Substitutions in a nanobody against a bacterial metallopeptidase

Target, a metallopeptidase family protein from bacteria: MVKSRAKENGMPTRLRLNAAEFDGVVAQAIERLPEEIRGYLDNMMIAVRNRPSRSMLREVGLNKGDTLLGLFQGVPLVHRSVTAPPLYPDTIYLFQEPLEEVCNTIEELEEQIEITLVHEVAHFVGMTEERLTELGYG

Starting binder, a 115-residue nanobody (VHH): QVQLVESGGGLVQAGGSLRLSCAASGFTSHFFRYYWYRQAPGKEREWVAAIKDRSGKIEYADSVKGRFTISRDNAKNTVYLQMNSLKPEDTAVYYCYVAYDATYWGQGTQVTVSA

All complexes described here were modelled, and every binding outcome is a prediction drawn from those models rather than a measurement. Residues are numbered sequentially along each chain, not by an antibody scheme.

The site combined an acidic helical face of the target (E108, E111, E114) with nearby nonpolar patches and loops. In the starting model, the binder's R33 in CDR1 and K52, R54 and K57 in CDR2 formed salt bridges with that face, while its F32 lay against target I115 and Y137. CDR3 touched target V102 and H119 and made backbone hydrogen bonds with the target's T67–G70 stretch. Framework residues Y37 and W47 met target M11. Each mutant was built from the best design so far, called the working design, and compared with it.

1. Note on F31→I: it improved predicted affinity for the target. Neither side chain at this CDR1 position held a steady contact with the target, so the effect was probably indirect, perhaps through the shape of the loop. The binder's S29 gained a hydrogen bond to target H119. Its R33 gave up packing against target E108, but came to rest on V102 and hydrogen-bonded to that residue's backbone. This mutant became the working design.

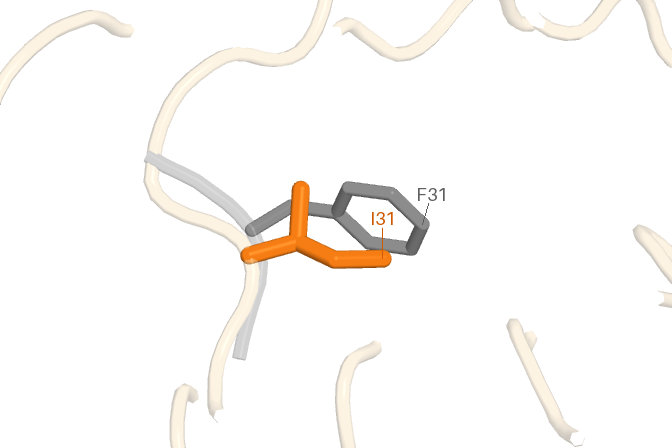
F31→I, with no target residue near enough to draw; in the close-ups the old side chain is gray, the new one orange and target residues blue. In every panel, a dashed line is a polar contact in that particular model; the text counts only contacts that most of the models share.

2. Here R54→Q lowered predicted binding sharply. In CDR2, arginine had formed salt bridges with target E111 and E114, hydrogen-bonded to the backbone of G136 and lain against Y137, despite the like charge of target R32 nearby. Glutamine, shorter and neutral, only grazed R32. The binder's R33 also lost its salt bridge to target E108, and a new backbone hydrogen bond from binder Y100 to target T116 did not compensate. Both the charge and the reach of arginine probably suited this acidic patch, and R54 was kept.

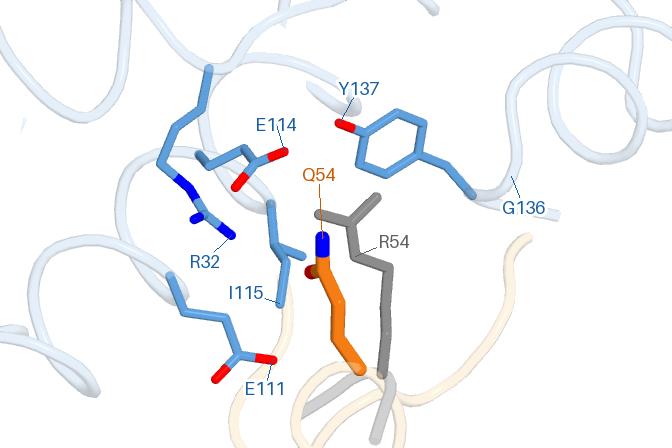
R54→Q, shown with target R32, E111, E114, I115, G136 and Y137.

3. With K57→R installed, the nanobody was predicted to be an inferior binder. Arginine preserved this CDR2 position's salt bridge to target E108 and added packing against it. However, binder R33 lost its hydrogen bond to the E108 backbone, and binder E59 lost one to target N104. The larger guanidinium group may have disturbed its neighbours around E108, even though the charge was unchanged. Lysine stayed.

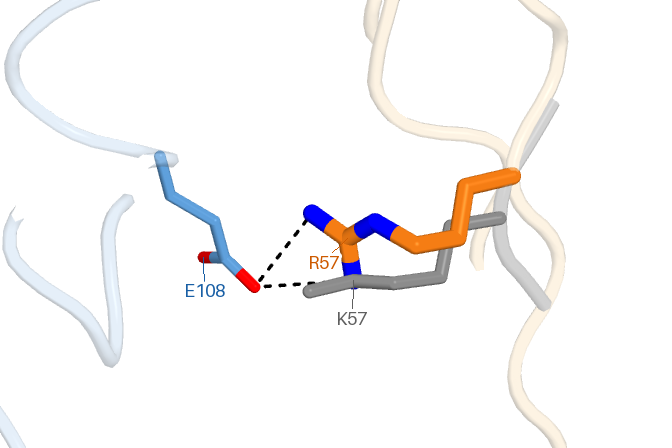
K57→R beside target E108.

4. With T28→S/S29→D/D53→A/A99→V, computed binding came out weaker than for the working design. In CDR1, position 28 still only brushed target E129, while D29 gave up serine's hydrogen bond to target H119 and put a negative charge near E129. In CDR2, A53 removed a like-charge pairing with target E111 but also the packing there, and the adjacent R54 lost its backbone hydrogen bond to E111. In CDR3, V99 touched target V102 as alanine had. The changes at 29 and 53 were plausible costs, but none of the four was isolated, and the set was dropped.

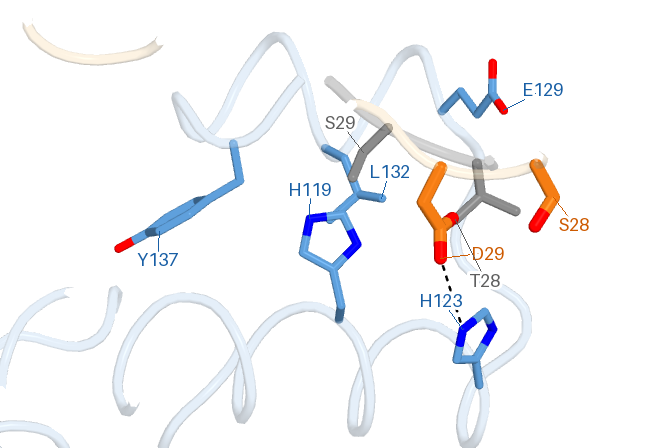
S29→D and T28→S, with target H119, H123, E129, L132 and Y137.

5. Note on Y97→I: it greatly weakened predicted affinity. The tyrosine at the base of CDR3 had rested against target V102, whereas isoleucine found no lasting contact and the binder shifted on the target. Binder R33 lost its hydrogen bond to the V102 backbone and picked up target E111 and I115 instead. Binder F32 lost I115, and S29 lost its bond to target H119. The aromatic ring may have helped set the docking angle in a way that a shorter, branched side chain could not. Y97 was retained.

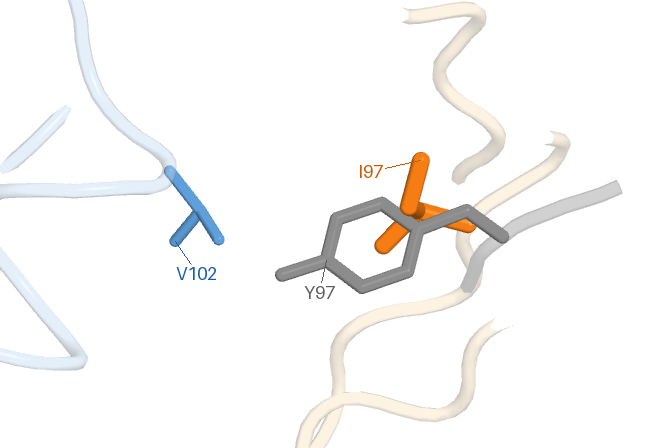
Y97→I next to target V102.

6. Here D101→G cut predicted binding severely. The model could no longer place the binder on the target with confidence. Aspartate at this CDR3 position had made backbone-to-backbone hydrogen bonds with target L69 and G70, although its charge sat close to target E120. Glycine removed that apparent repulsion and could in principle make the same bonds, but its flexibility may have loosened the loop that presented them. The substitution was discarded.

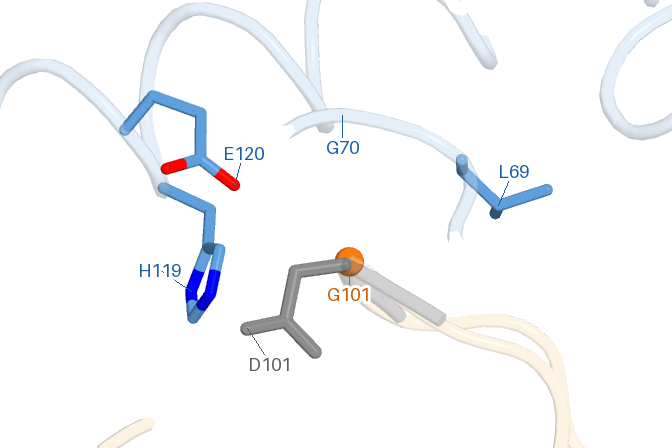
D101→G, with target L69, G70, H119 and E120.

7. With T28→N installed, the model indicated a poorer binder. Threonine and asparagine both made only marginal contact with target E129, and no other interaction changed. The contacts did not explain the loss, and the working design kept T28.

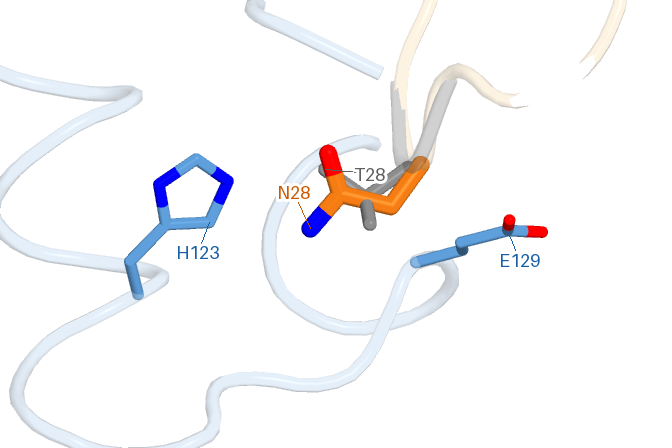
T28→N near target H123 and E129.

8. With Y100→F, predicted binding came out about equal to that of the working design. Phenylalanine kept this CDR3 position's backbone hydrogen bond to target Q112 and its ring contact with H119. The tyrosine hydroxyl therefore seemed to add little. The working design was left unchanged.

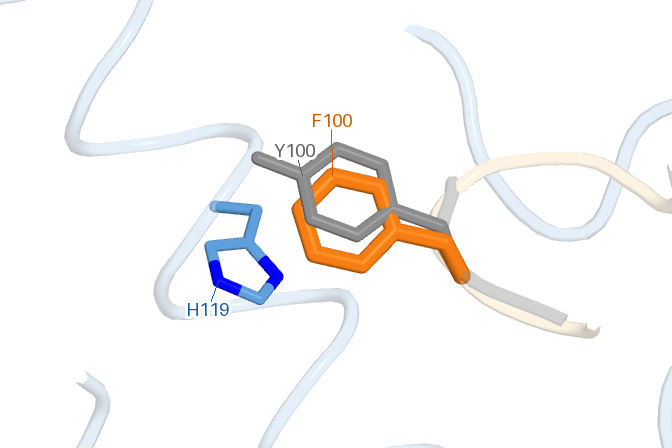
Y100→F beside target H119.

9. Note on F32→Y/Y35→E/Y100→G/T103→V: together they weakened predicted affinity drastically. No reliable placement emerged, so only the former contacts could be read. In CDR1, F32 had lain against target I115 and Y137, and Y35 had hydrogen-bonded to the backbone of target V102. In CDR3, Y100 had met target H119, and T103 had hydrogen-bonded to target T67 and touched L69. An added acid facing an acidic target, or a flexible glycine in CDR3, could each have hurt, but the effects could not be separated. None was carried forward.

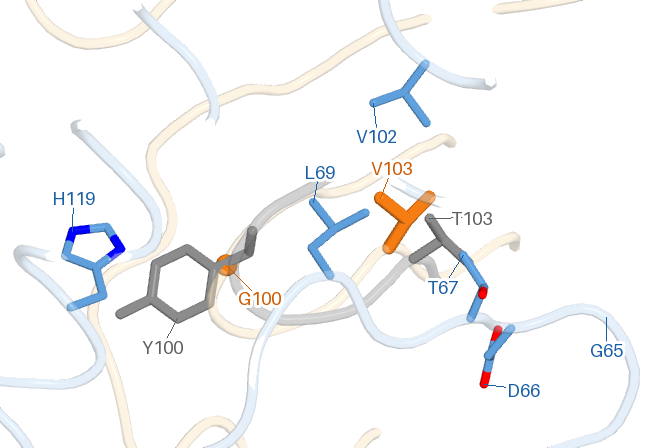
T103→V and Y100→G, with target G65, D66, T67, L69, V102 and H119.

10. Here Y100→H kept predicted binding about steady. The smaller, more polar ring still lay against target H119, and the backbone hydrogen bond to Q112 survived. A salt bridge appeared elsewhere, between binder E59 and target K7, without a clear benefit. Position 100 seemed indifferent to which of these rings it carried, and tyrosine remained for the next mutant.

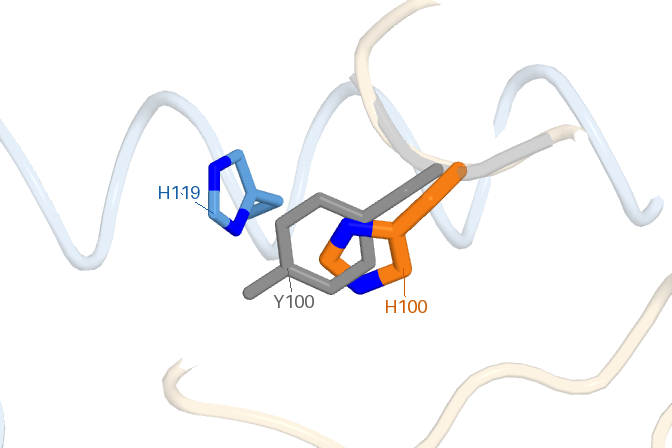
Y100→H beside target H119.

11. With H30→S installed, the nanobody was predicted to be a superior binder. Like histidine, serine at this CDR1 position touched G138, the last residue of the target chain, and hydrogen-bonded to its backbone. The unchanged contacts did not account for the gain, though a small side chain may have made the same bond with less crowding. This mutant became the working design.

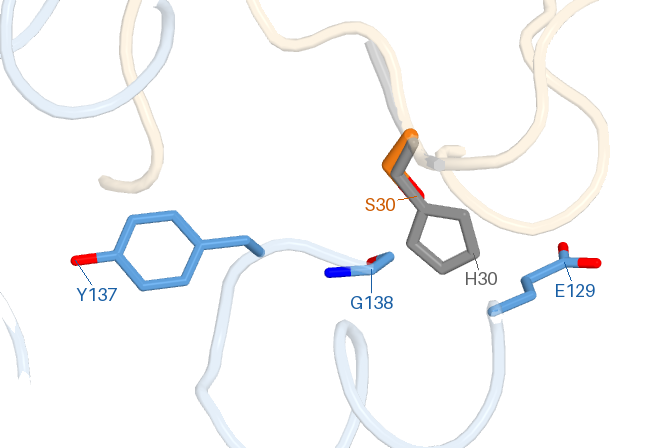
H30→S, with target E129, Y137 and G138.

12. With Y100→E, computed binding came out far weaker than for the working design. Tyrosine had rested on target H119, but with glutamate the complex had no dependable arrangement. The substitution both removed a ring and added a negative charge next to the binder's own D101, which already lay near target E120. Repulsion in this acidic neighbourhood was a plausible cause. The mutant was set aside.

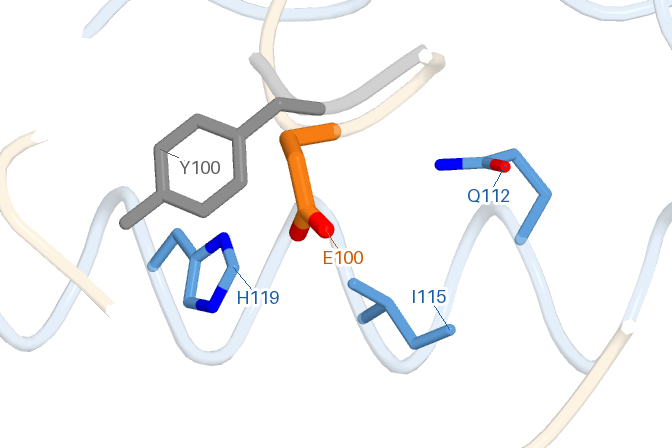
Y100→E, with target Q112, I115 and H119.

13. Note on Y100→F/D101→E/T103→V/Y104→D: this CDR3 set weakened predicted affinity by a wide margin. The binder's position became too uncertain to assign new contacts. Y100→F had been neutral alone, which pointed toward the other three substitutions. D101 and T103 had paired with the target's T67–G70 backbone, and Y104 had covered target L62. An aspartate would be a poor partner for that leucine and might also be repelled by target D66, but no single cause was established. The working design stood.

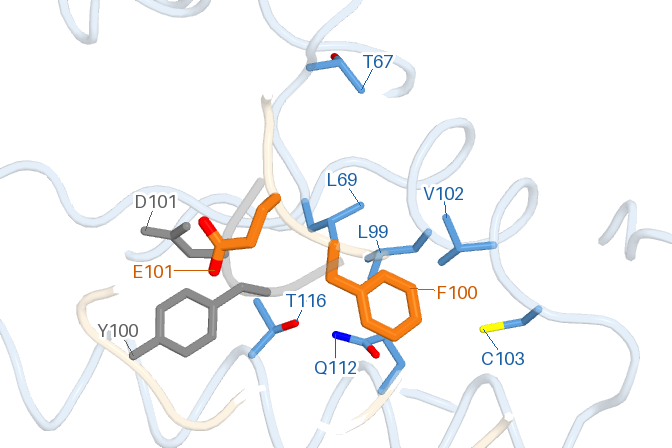
Y100→F and D101→E, overlaid on the earlier design's pose, with target T67, L69, L99, V102, C103, Q112 and T116.

14. Here F32→H/Y100→V/D101→V/T103→H lowered predicted binding steeply. Again the model settled on no trustworthy docking. The set put a more polar ring where binder F32 had met target I115 and Y137, removed the ring facing target H119, and replaced both CDR3 residues that paired with the T67–G70 backbone. Every mutant that altered D101 or T103 had now fared badly, although only D101 had been changed alone. These substitutions were dropped.

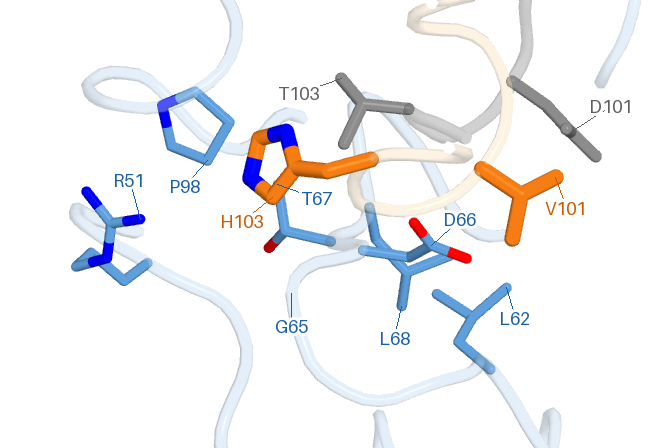
T103→H and D101→V, overlaid on the earlier design's pose, with target R51, L62, G65, D66, T67, L68 and P98.

15. With T28→Y/A99→V/Y100→S/Y104→H installed, the model indicated a stronger binder. Where threonine had only skimmed target E129, Y28 reached A122, H123 and L132 and hydrogen-bonded to the backbones of A122 and M127. Binder V99 kept target V102 and added L69, which binder T103 ceased to touch, while binder D101 gained packing against target E120. S100 gave up the contact with target H119 and only brushed L69 and Q112, and H104 lay loosely by target L62 and D66. The new anchor at Y28 was the most suggestive change, but no substitution was isolated, and A99→V had also appeared in the less favorable mutant 4. A ring at 100 was evidently dispensable in this setting, which fitted charge as the trouble with glutamate. All four substitutions were carried forward.

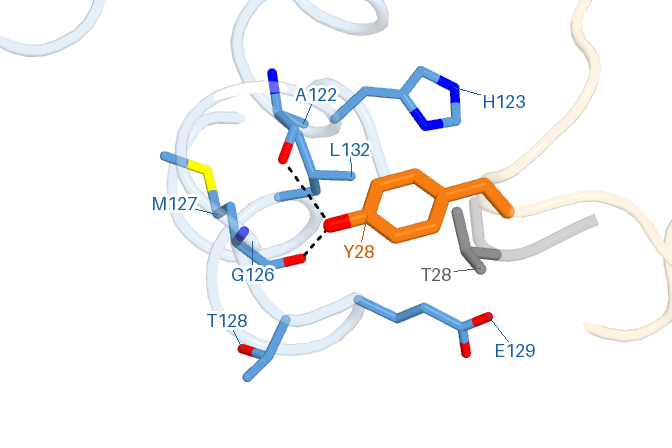
T28→Y, with target A122, H123, G126, M127, T128, E129 and L132.

Mutant 15 was the best design overall. It differed from the start by T28→Y/H30→S/F31→I/A99→V/Y100→S/Y104→H, had a confidently modelled interface, and was predicted to bind far better than the starting nanobody.

Final binder: QVQLVESGGGLVQAGGSLRLSCAASGFYSSIFRYYWYRQAPGKEREWVAAIKDRSGKIEYADSVKGRFTISRDNAKNTVYLQMNSLKPEDTAVYYCYVVSDATHWGQGTQVTVSA

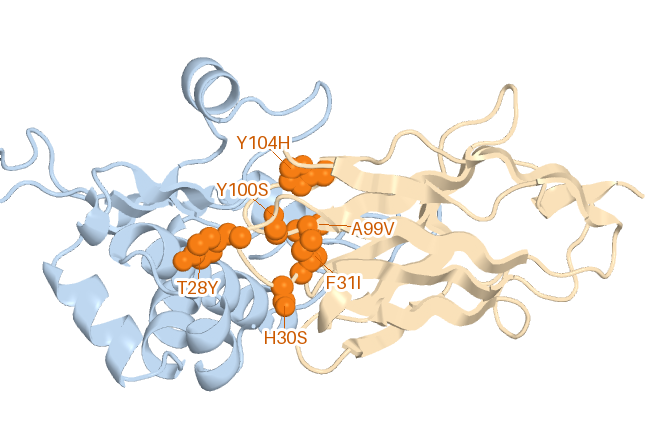
The whole final complex, with the target pale blue, the binder pale orange and the side chains that differ from the start as orange spheres.

Taken together, the predictions favored positive charge against the target's acidic helix: arginine at binder position 54 for target E111 and E114, and lysine rather than arginine at 57 for E108. In CDR1 they favored serine at 30 by target G138 and isoleucine at 31. The best design also had a tyrosine at 28 reaching target A122, H123 and L132, and it retained S29 by H119, F32 on I115 and Y137, and R33 and Y35 at V102, though these residues were not tested singly.

In CDR3, the predictions favored preserving D101 and probably T103, whose backbones paired with the target's T67–G70 stretch. They also favored tyrosine over isoleucine at 97, even though its contact with target V102 was absent from the final model. Position 100 accepted several uncharged side chains, with serine tolerated as part of a set. The changes to avoid were a neutral glutamine at 54, asparagine at 28, glycine at 101 and an acid at 100, and every mutant that introduced an acidic residue facing this target was predicted to bind less well.